# Engineering a nanobody against a MerR family regulator

The target was a MerR HTH family regulatory protein from Flavobacteriaceae.

Target sequence: MSQEELIAVTTFCTSHNIEVTFIRELAAYDLVEIINRDKEEFFCSSHLPEVEKMMRLYYDLEINMEGLNAVHHLLKRIDELQHEVTRLRNRLP

Starting nanobody, numbered sequentially along the chain: QVQLVESGGGLVQAGGSLRLSCAASGRTDSPDIMGWFRQAPGKEREFVAAILTSEDIAYYADSVKGRFTISRDNAKNTVYLQMNSLKPEDTAVYYCAAFRADSRSDSGPIDMYWGQGTQVTVSS

The two are predicted to dock like this:
Amino acid sequence: MSQEELIAVTTFCTSHNIEVTFIRELAAYDLVEIINRDKEEFFCSSHLPEVEKMMRLYYDLEINMEGLNAVHHLLKRIDELQHEVTRLRNRLP
Amino acid sequence: QVQLVESGGGLVQAGGSLRLSCAASGRTDSPDIMGWFRQAPGKEREFVAAILTSEDIAYYADSVKGRFTISRDNAKNTVYLQMNSLKPEDTAVYYCAAFRADSRSDSGPIDMYWGQGTQVTVSS
């Protein structure tokens, strides 16, 4: 993969008209990694689609962070099960 | 469309138990995740519990762990919330929720459905 690009937390939040505390709360639940450089907060651009999905869940569905965490993990579990099905199929003679 | 029908709410004394039910119905698709949220007057809706409909993987809010158990009956497309050791702070309207996940798309729409809610009141 190429060198990972970084997205400033403040730039992301400004462009979406949301509070920076949202991203910090995600980080507290280990849902996003914050990278500190030069006294600014960043996250990897490769995670942008996932962060945007979590933003939609939180703001559009108006559920608390604990609910977002639960739904996120269950959705990840669904994805893992689907990948396992694919892996098993690829092992068939 | 998924339709959700809750039942089992009511008035109970602190320390008591209630069992909530949520039956899901729809023409073609079963939800991938079903769960419970609750909302007390003047507070935000908060997560209680959720379960995958495909296997027994459940997730609970910290405030209810050890007291509440979510379970499913796939033959009836129904999930249950067994609430034990109830406290007055559990008083809320409990909403059933269902997710039809387009979860393989990080940017895709999210189909989420809510029931009408059932009142749980825990007296001291």

All structures and binding changes described here were computed predictions, not experimental observations.

## Step 1: R104K/G108Q

R104K/G108Q merited a look because it left predicted binding about the same. In the binder's CDR3 loop, K104 formed a salt bridge with target D79, where arginine had found no stable partner, while Q108 lost glycine's faint contact with target R56. The added charge pair brought no evident net benefit, and the starting design remained the baseline.

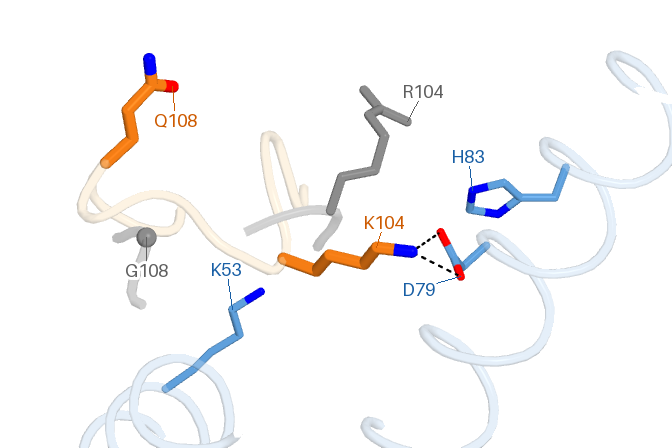
R104K/G108Q near target K53, D79 and H83, with old side chains in gray, new ones in orange and target residues in blue. These views use one predicted model apiece and draw its polar contacts as dashes; some don't hold up in repeat predictions, and the text doesn't count them.

## Step 2: A50I/F99D/D106L/G108P

The predicted affinity conferred by A50I/F99D/D106L/G108P trailed far behind the baseline's, and the set was discarded. The variant could not be placed reliably on the target. Binder F99 had rested against target V71, so burying a charged aspartate there was one plausible cost, although the other substitutions could also have contributed.

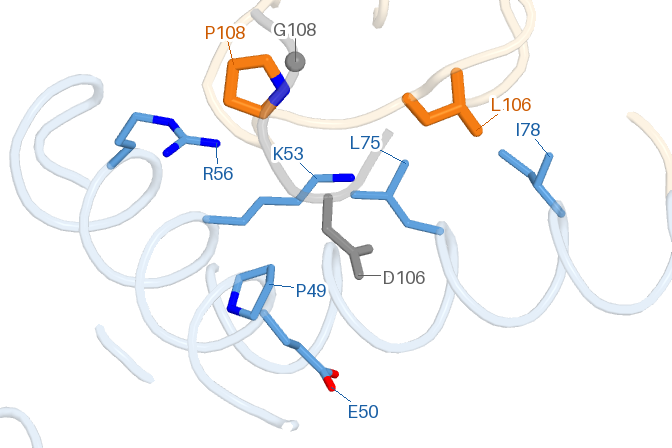
D106L/G108P overlaid on the earlier pose, near target P49, E50, K53 and R56.

## Step 3: S54P/Y59M/D106K/S107I

With S54P/Y59M/D106K/S107I, the nanobody was expected to bind far worse, so the baseline stood. Binder Y59 had lain against target A70, and binder S107 had made a backbone hydrogen bond with target R56. Either might have been disturbed, but no dependable structure emerged to show it.

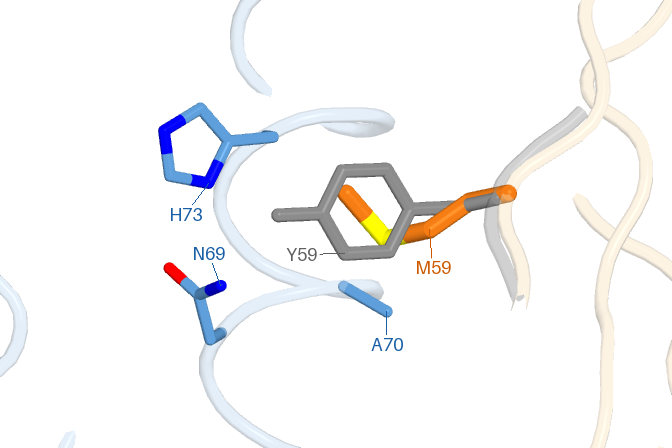
Y59M overlaid on the earlier pose, beside target N69, A70 and H73.

## Step 4: I33E/Y59H/D106H

I33E/Y59H/D106H was instructive because it greatly impaired predicted binding. In the binder's CDR1, I33 had nestled against target L74, L75 and I78. Glutamate probably suited this hydrophobic patch poorly, though the variant's placement was uncertain and the histidines were not tested separately. None was kept.

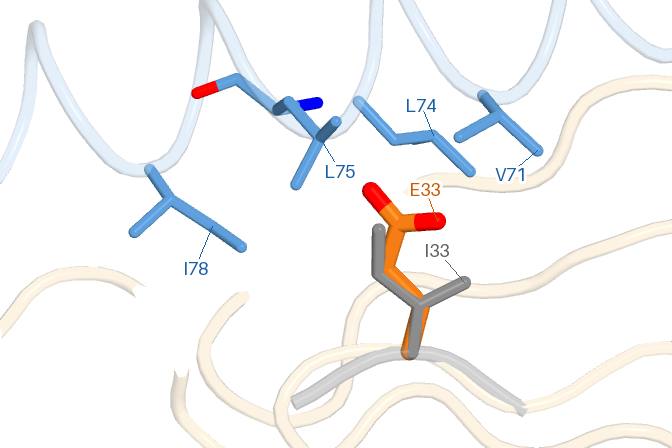
I33E overlaid on the earlier pose, facing target V71, L74, L75 and I78.

## Step 5: L52T/E55Q/S103Y

The computed affinity with L52T/E55Q/S103Y roughly equalled that of the baseline, which was retained. In the binder's CDR2, T52 still met target L74 and I78, and Q55 still met target L81, but the packing and salt bridge with target R77 disappeared. Meanwhile, binder Y103 reached target H72, L75 and K76, and binder R104 paired with target D79. Gains and losses may have cancelled.

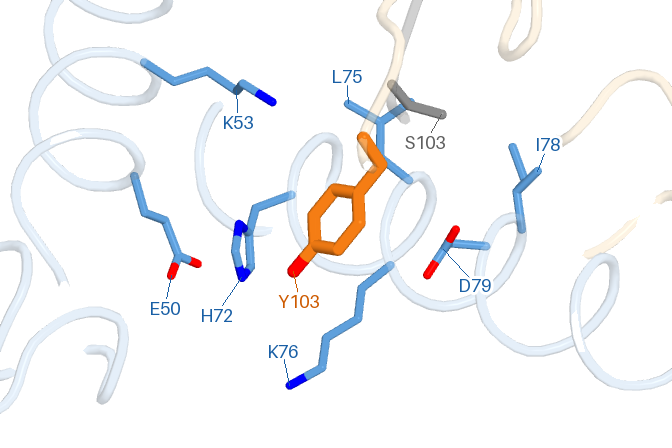
S103Y among target H72, L75, K76 and D79.

## Step 6: I57T/D106P

Once I57T/D106P was made, the nanobody was predicted to bind better. Binder position 57 exchanged target R77 for L74. Binder D106 had only skimmed the surface, whereas P106 touched target D79 and made a backbone hydrogen bond with target K53, as did binder G108. Binder E55 added packing against target R77, although W114 lost target I63.

Removing a negative charge near target E50 may have helped, but neither substitution was isolated. Both entered the baseline.

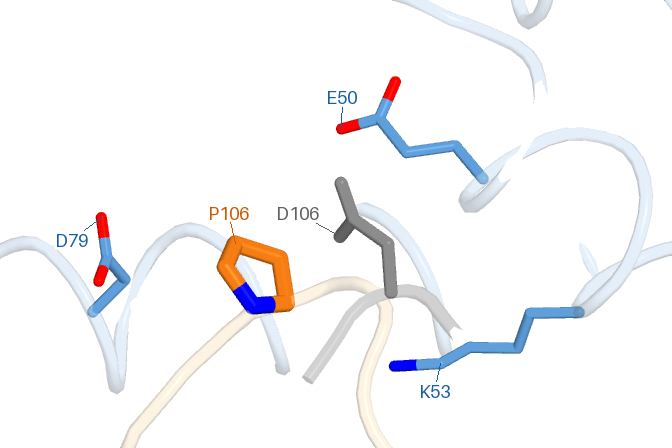
D106P near target E50, K53 and D79, with the old binder overlaid on the new pose.

## Step 7: A50G/L52N

A50G/L52N deserved attention because it sharply weakened modelled binding, leaving no trustworthy pose. Binder L52 had covered target L74, R77 and I78, while A50 had grazed target L74. Both substitutions withdrew nonpolar surface from this patch, a likely penalty, and both were dropped.

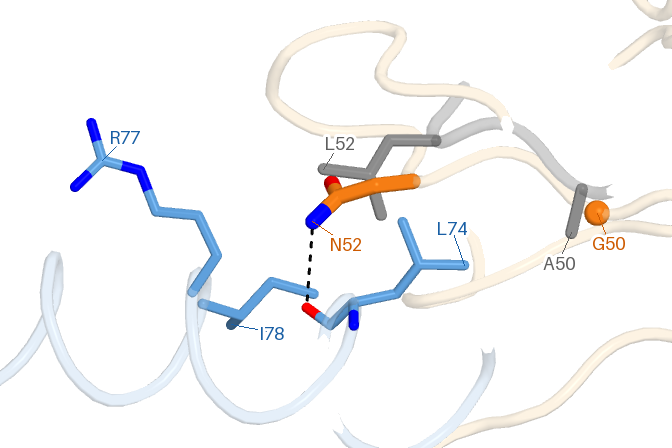
A50G/L52N beside target L74, R77 and I78.

## Step 8: L52F/S103G/S105K

The predicted affinity of L52F/S103G/S105K fell below that of the baseline, which stayed in place. Binder F52 reached target L81 instead of I78, while G103 and K105 had no lasting partners. The nanobody shifted, gaining framework contacts around target E62 but losing those of its I33 with target L75 and its F47 with target N64 and E66. The larger ring may have forced this move.

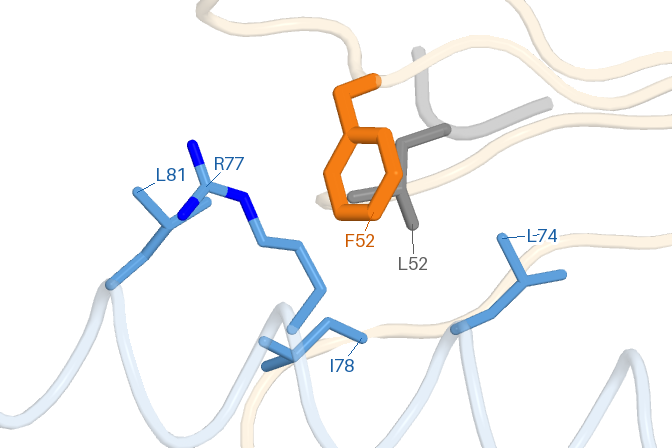
L52F against target L74, R77, I78 and L81.

## Step 9: E55D/F99L/M112G

With E55D/F99L/M112G, the nanobody was expected to bind better, and all three joined the baseline. Binder D55 preserved the salt bridge to target R77. Binder L99 kept target V71 but released I63, and G112 gave up most of methionine's contact with target L61 and I63.

Binder W114 now hydrogen-bonded to the backbone of target L61, perhaps because smaller neighbours made room. This came despite binder I33 losing target I78 and binder G108 losing its bond to target K53.

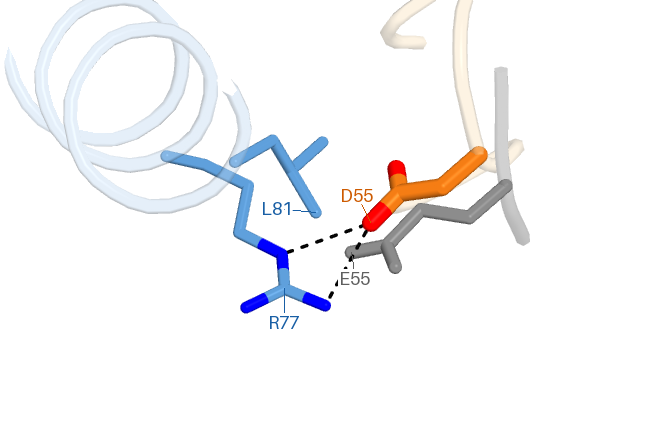
E55D beside target R77 and L81.

## Step 10: L52Y/L99I

L52Y/L99I was worth examining because it severely impaired predicted binding. The binder's leucines had met target L74, R77 and I78 from position 52 and target V71 from position 99. Tyrosine's bulk or isoleucine's branching near the backbone may have fitted badly, but no reliable complex was obtained. The pair was rejected.

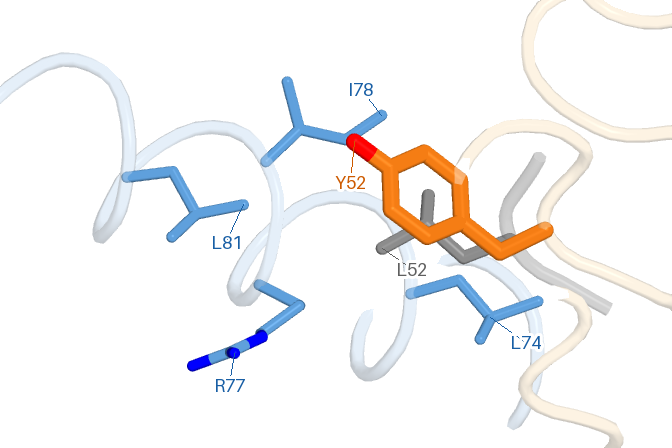
L52Y beside target L74, R77, I78 and L81.

## Step 11: L99M/P106W

The modelled affinity conferred by L99M/P106W trailed the baseline's, so neither was adopted. Binder M99 still met target V71. Binder W106 left target P49 but kept the backbone bond to K53 and spread across target E50, K53, M54, H72 and L75. These broader contacts did not explain the decline.

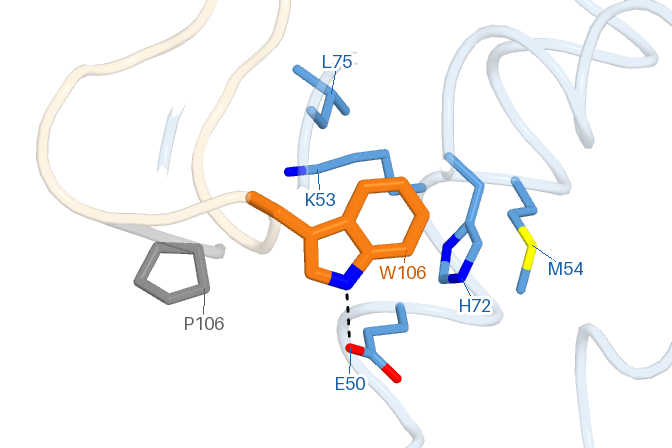
P106W among target E50, K53, M54, H72 and L75, with the old binder overlaid on the new pose.

## Step 12: D32R/L52K/S105A/P106G

Given D32R/L52K/S105A/P106G, the nanobody was predicted to bind far worse. Binder R32 and K52 both lost target I78, and K52 also left target R77, though it hydrogen-bonded to the backbone of target L74. Binder D55 parted from target R77 and L81. A positive charge beside that arginine plausibly unsettled CDR2, and the baseline was unchanged.

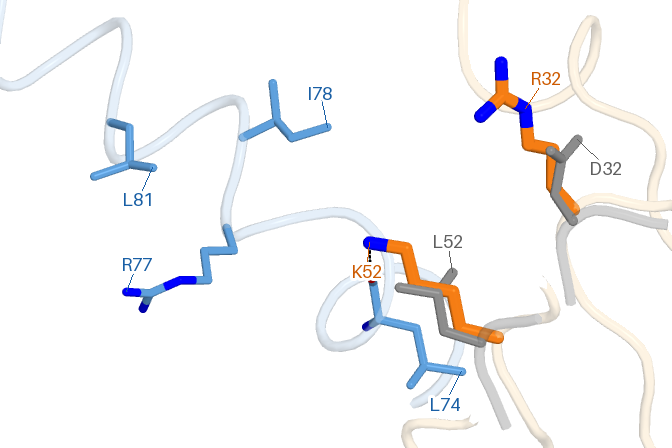
D32R/L52K near target L74, R77, I78 and L81.

## Step 13: Y59N/L99N/G112A

Y59N/L99N/G112A merited study because it greatly reduced computed binding. Binder Y59 had covered target A70 and H73, and L99 had covered target V71. Small, polar asparagines probably could not replace that packing, although the new contacts were too uncertain to read. The set was abandoned.

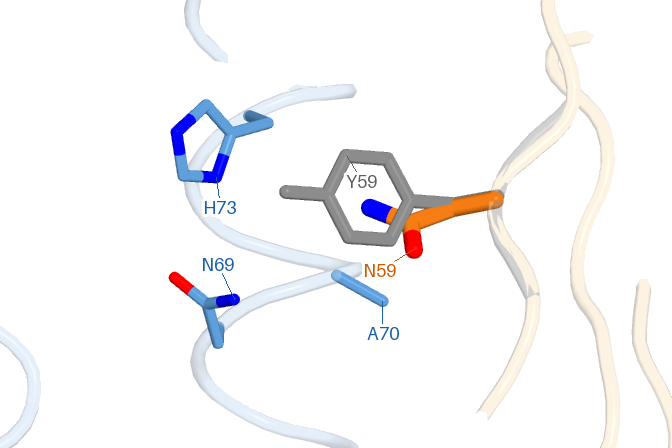
Y59N overlaid on the earlier pose, beside target N69, A70 and H73.

## Step 14: D55E/T57F/P106G/D111T

The predicted affinity with D55E/T57F/P106G/D111T about matched that of the baseline, which was kept. Binder E55 maintained the salt bridge to target R77, F57 added packing there, and T111 stayed unengaged. Binder G106 retained the backbone bond to target K53, suggesting that proline was not essential.

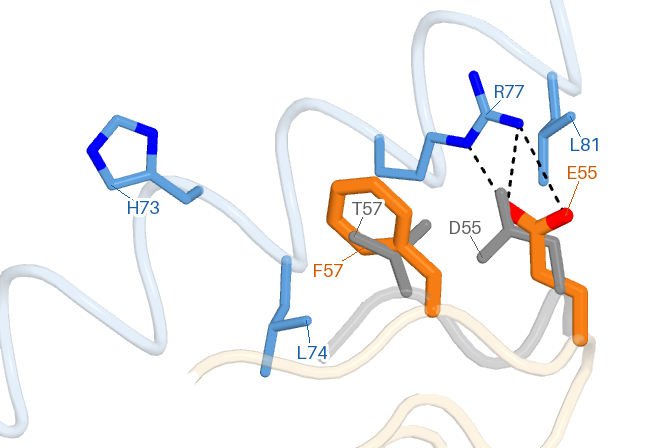
D55E/T57F beside target H73, L74, R77 and L81.

## Step 15: I33V/D55N/Y59W/P106A

With I33V/D55N/Y59W/P106A, the nanobody was expected to bind worse, and the set was not retained. The binder's shorter V33 lost target V71 and only brushed L74 and L75. Neutral N55 lost the salt bridge to target R77, and A106 lost the bond to target K53. These losses apparently outweighed any benefit from binder W59 reaching target L74.

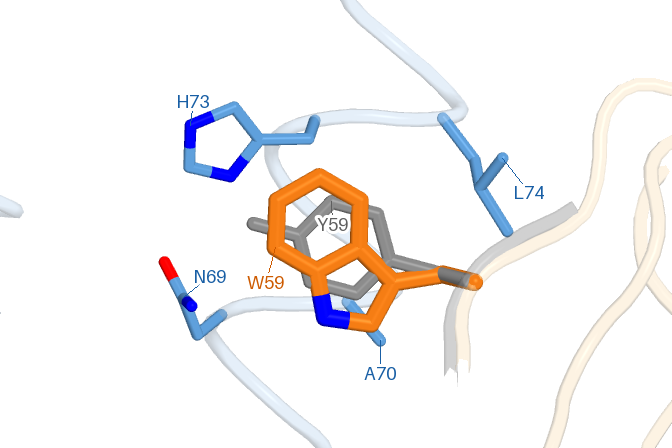
Y59W beside target N69, A70, H73 and L74.

## Step 16: P31I/Y59W/R104Y/S107G

P31I/Y59W/R104Y/S107G was worth a look because it improved predicted binding. Binder Y104 lay against target I78, D79 and Q82, where arginine had made no lasting contact. Binder G107 gave up the bond to target R56, but S105 gained a backbone bond to target K53, and P106 met target E50.

Binder W59 kept tyrosine's partners, and I31 had none. The CDR3 changes were thus the likeliest, though unproven, source of the gain. All four entered the baseline.

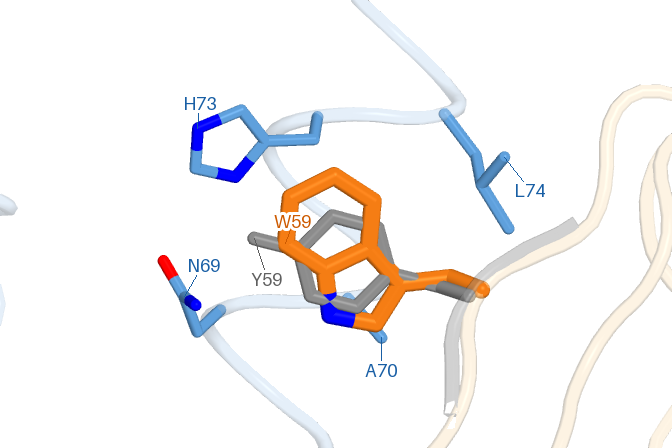
Y59W facing target N69, A70, H73 and L74.

## Step 17: W59Y/D102L

The computed affinity conferred by W59Y/D102L was about level with the baseline's, so neither was carried forward. Either ring at binder position 59 covered target A70 and H73, suggesting that the two were interchangeable, while L102 found no partner. Binder G107 gained a backbone bond to target R56, and binder F37 lost target G67.

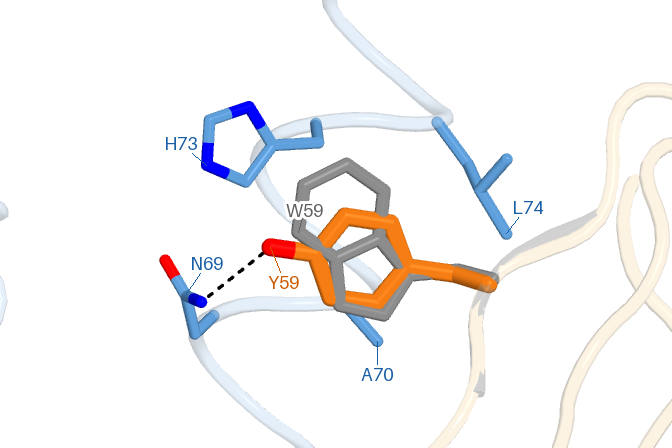
W59Y beside target N69, A70, H73 and L74.

## The resulting design and its lessons

The best design came from step 16. It carried P31I/E55D/I57T/Y59W/F99L/R104Y/D106P/S107G/M112G and was predicted to bind far better than the starting nanobody, with a confidently modelled interface.

Final sequence: QVQLVESGGGLVQAGGSLRLSCAASGRTDSIDIMGWFRQAPGKEREFVAAILTSDDTAWYADSVKGRFTISRDNAKNTVYLQMNSLKPEDTAVYYCAALRADSYSPGGPIDGYWGQGTQVTVSS

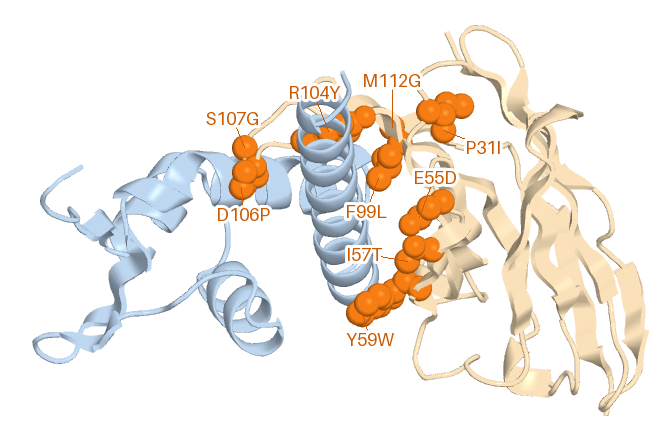
The final complex, with the target in pale blue, the binder in pale orange and side chains that differ from the start as orange spheres.

The predictions favored well-fitted nonpolar side chains along the target helix bearing A70, V71, L74, L75 and I78. On the binder, that meant isoleucine at 33, leucine at 52 and 99, and tyrosine or tryptophan at 59, with Y104 extending the contact to target Q82. The binder's framework residues F37, F47 and W114 held the target region from L61 to G67.

Around this core, the favored designs placed an acid at binder position 55 opposite target R77, and made CDR3 backbone bonds to target K53 while binder I110 covered target K53 and L57. Binder position 57 accepted threonine or phenylalanine, and 106 accepted proline or glycine.

Because substitutions always came in groups, each preference remained an inference. With that caution, the predictions favored avoiding charge at binder positions 33, 52 and 99, asparagine at 52, 59 and 99, and bulky aromatic rings at 52 and 106.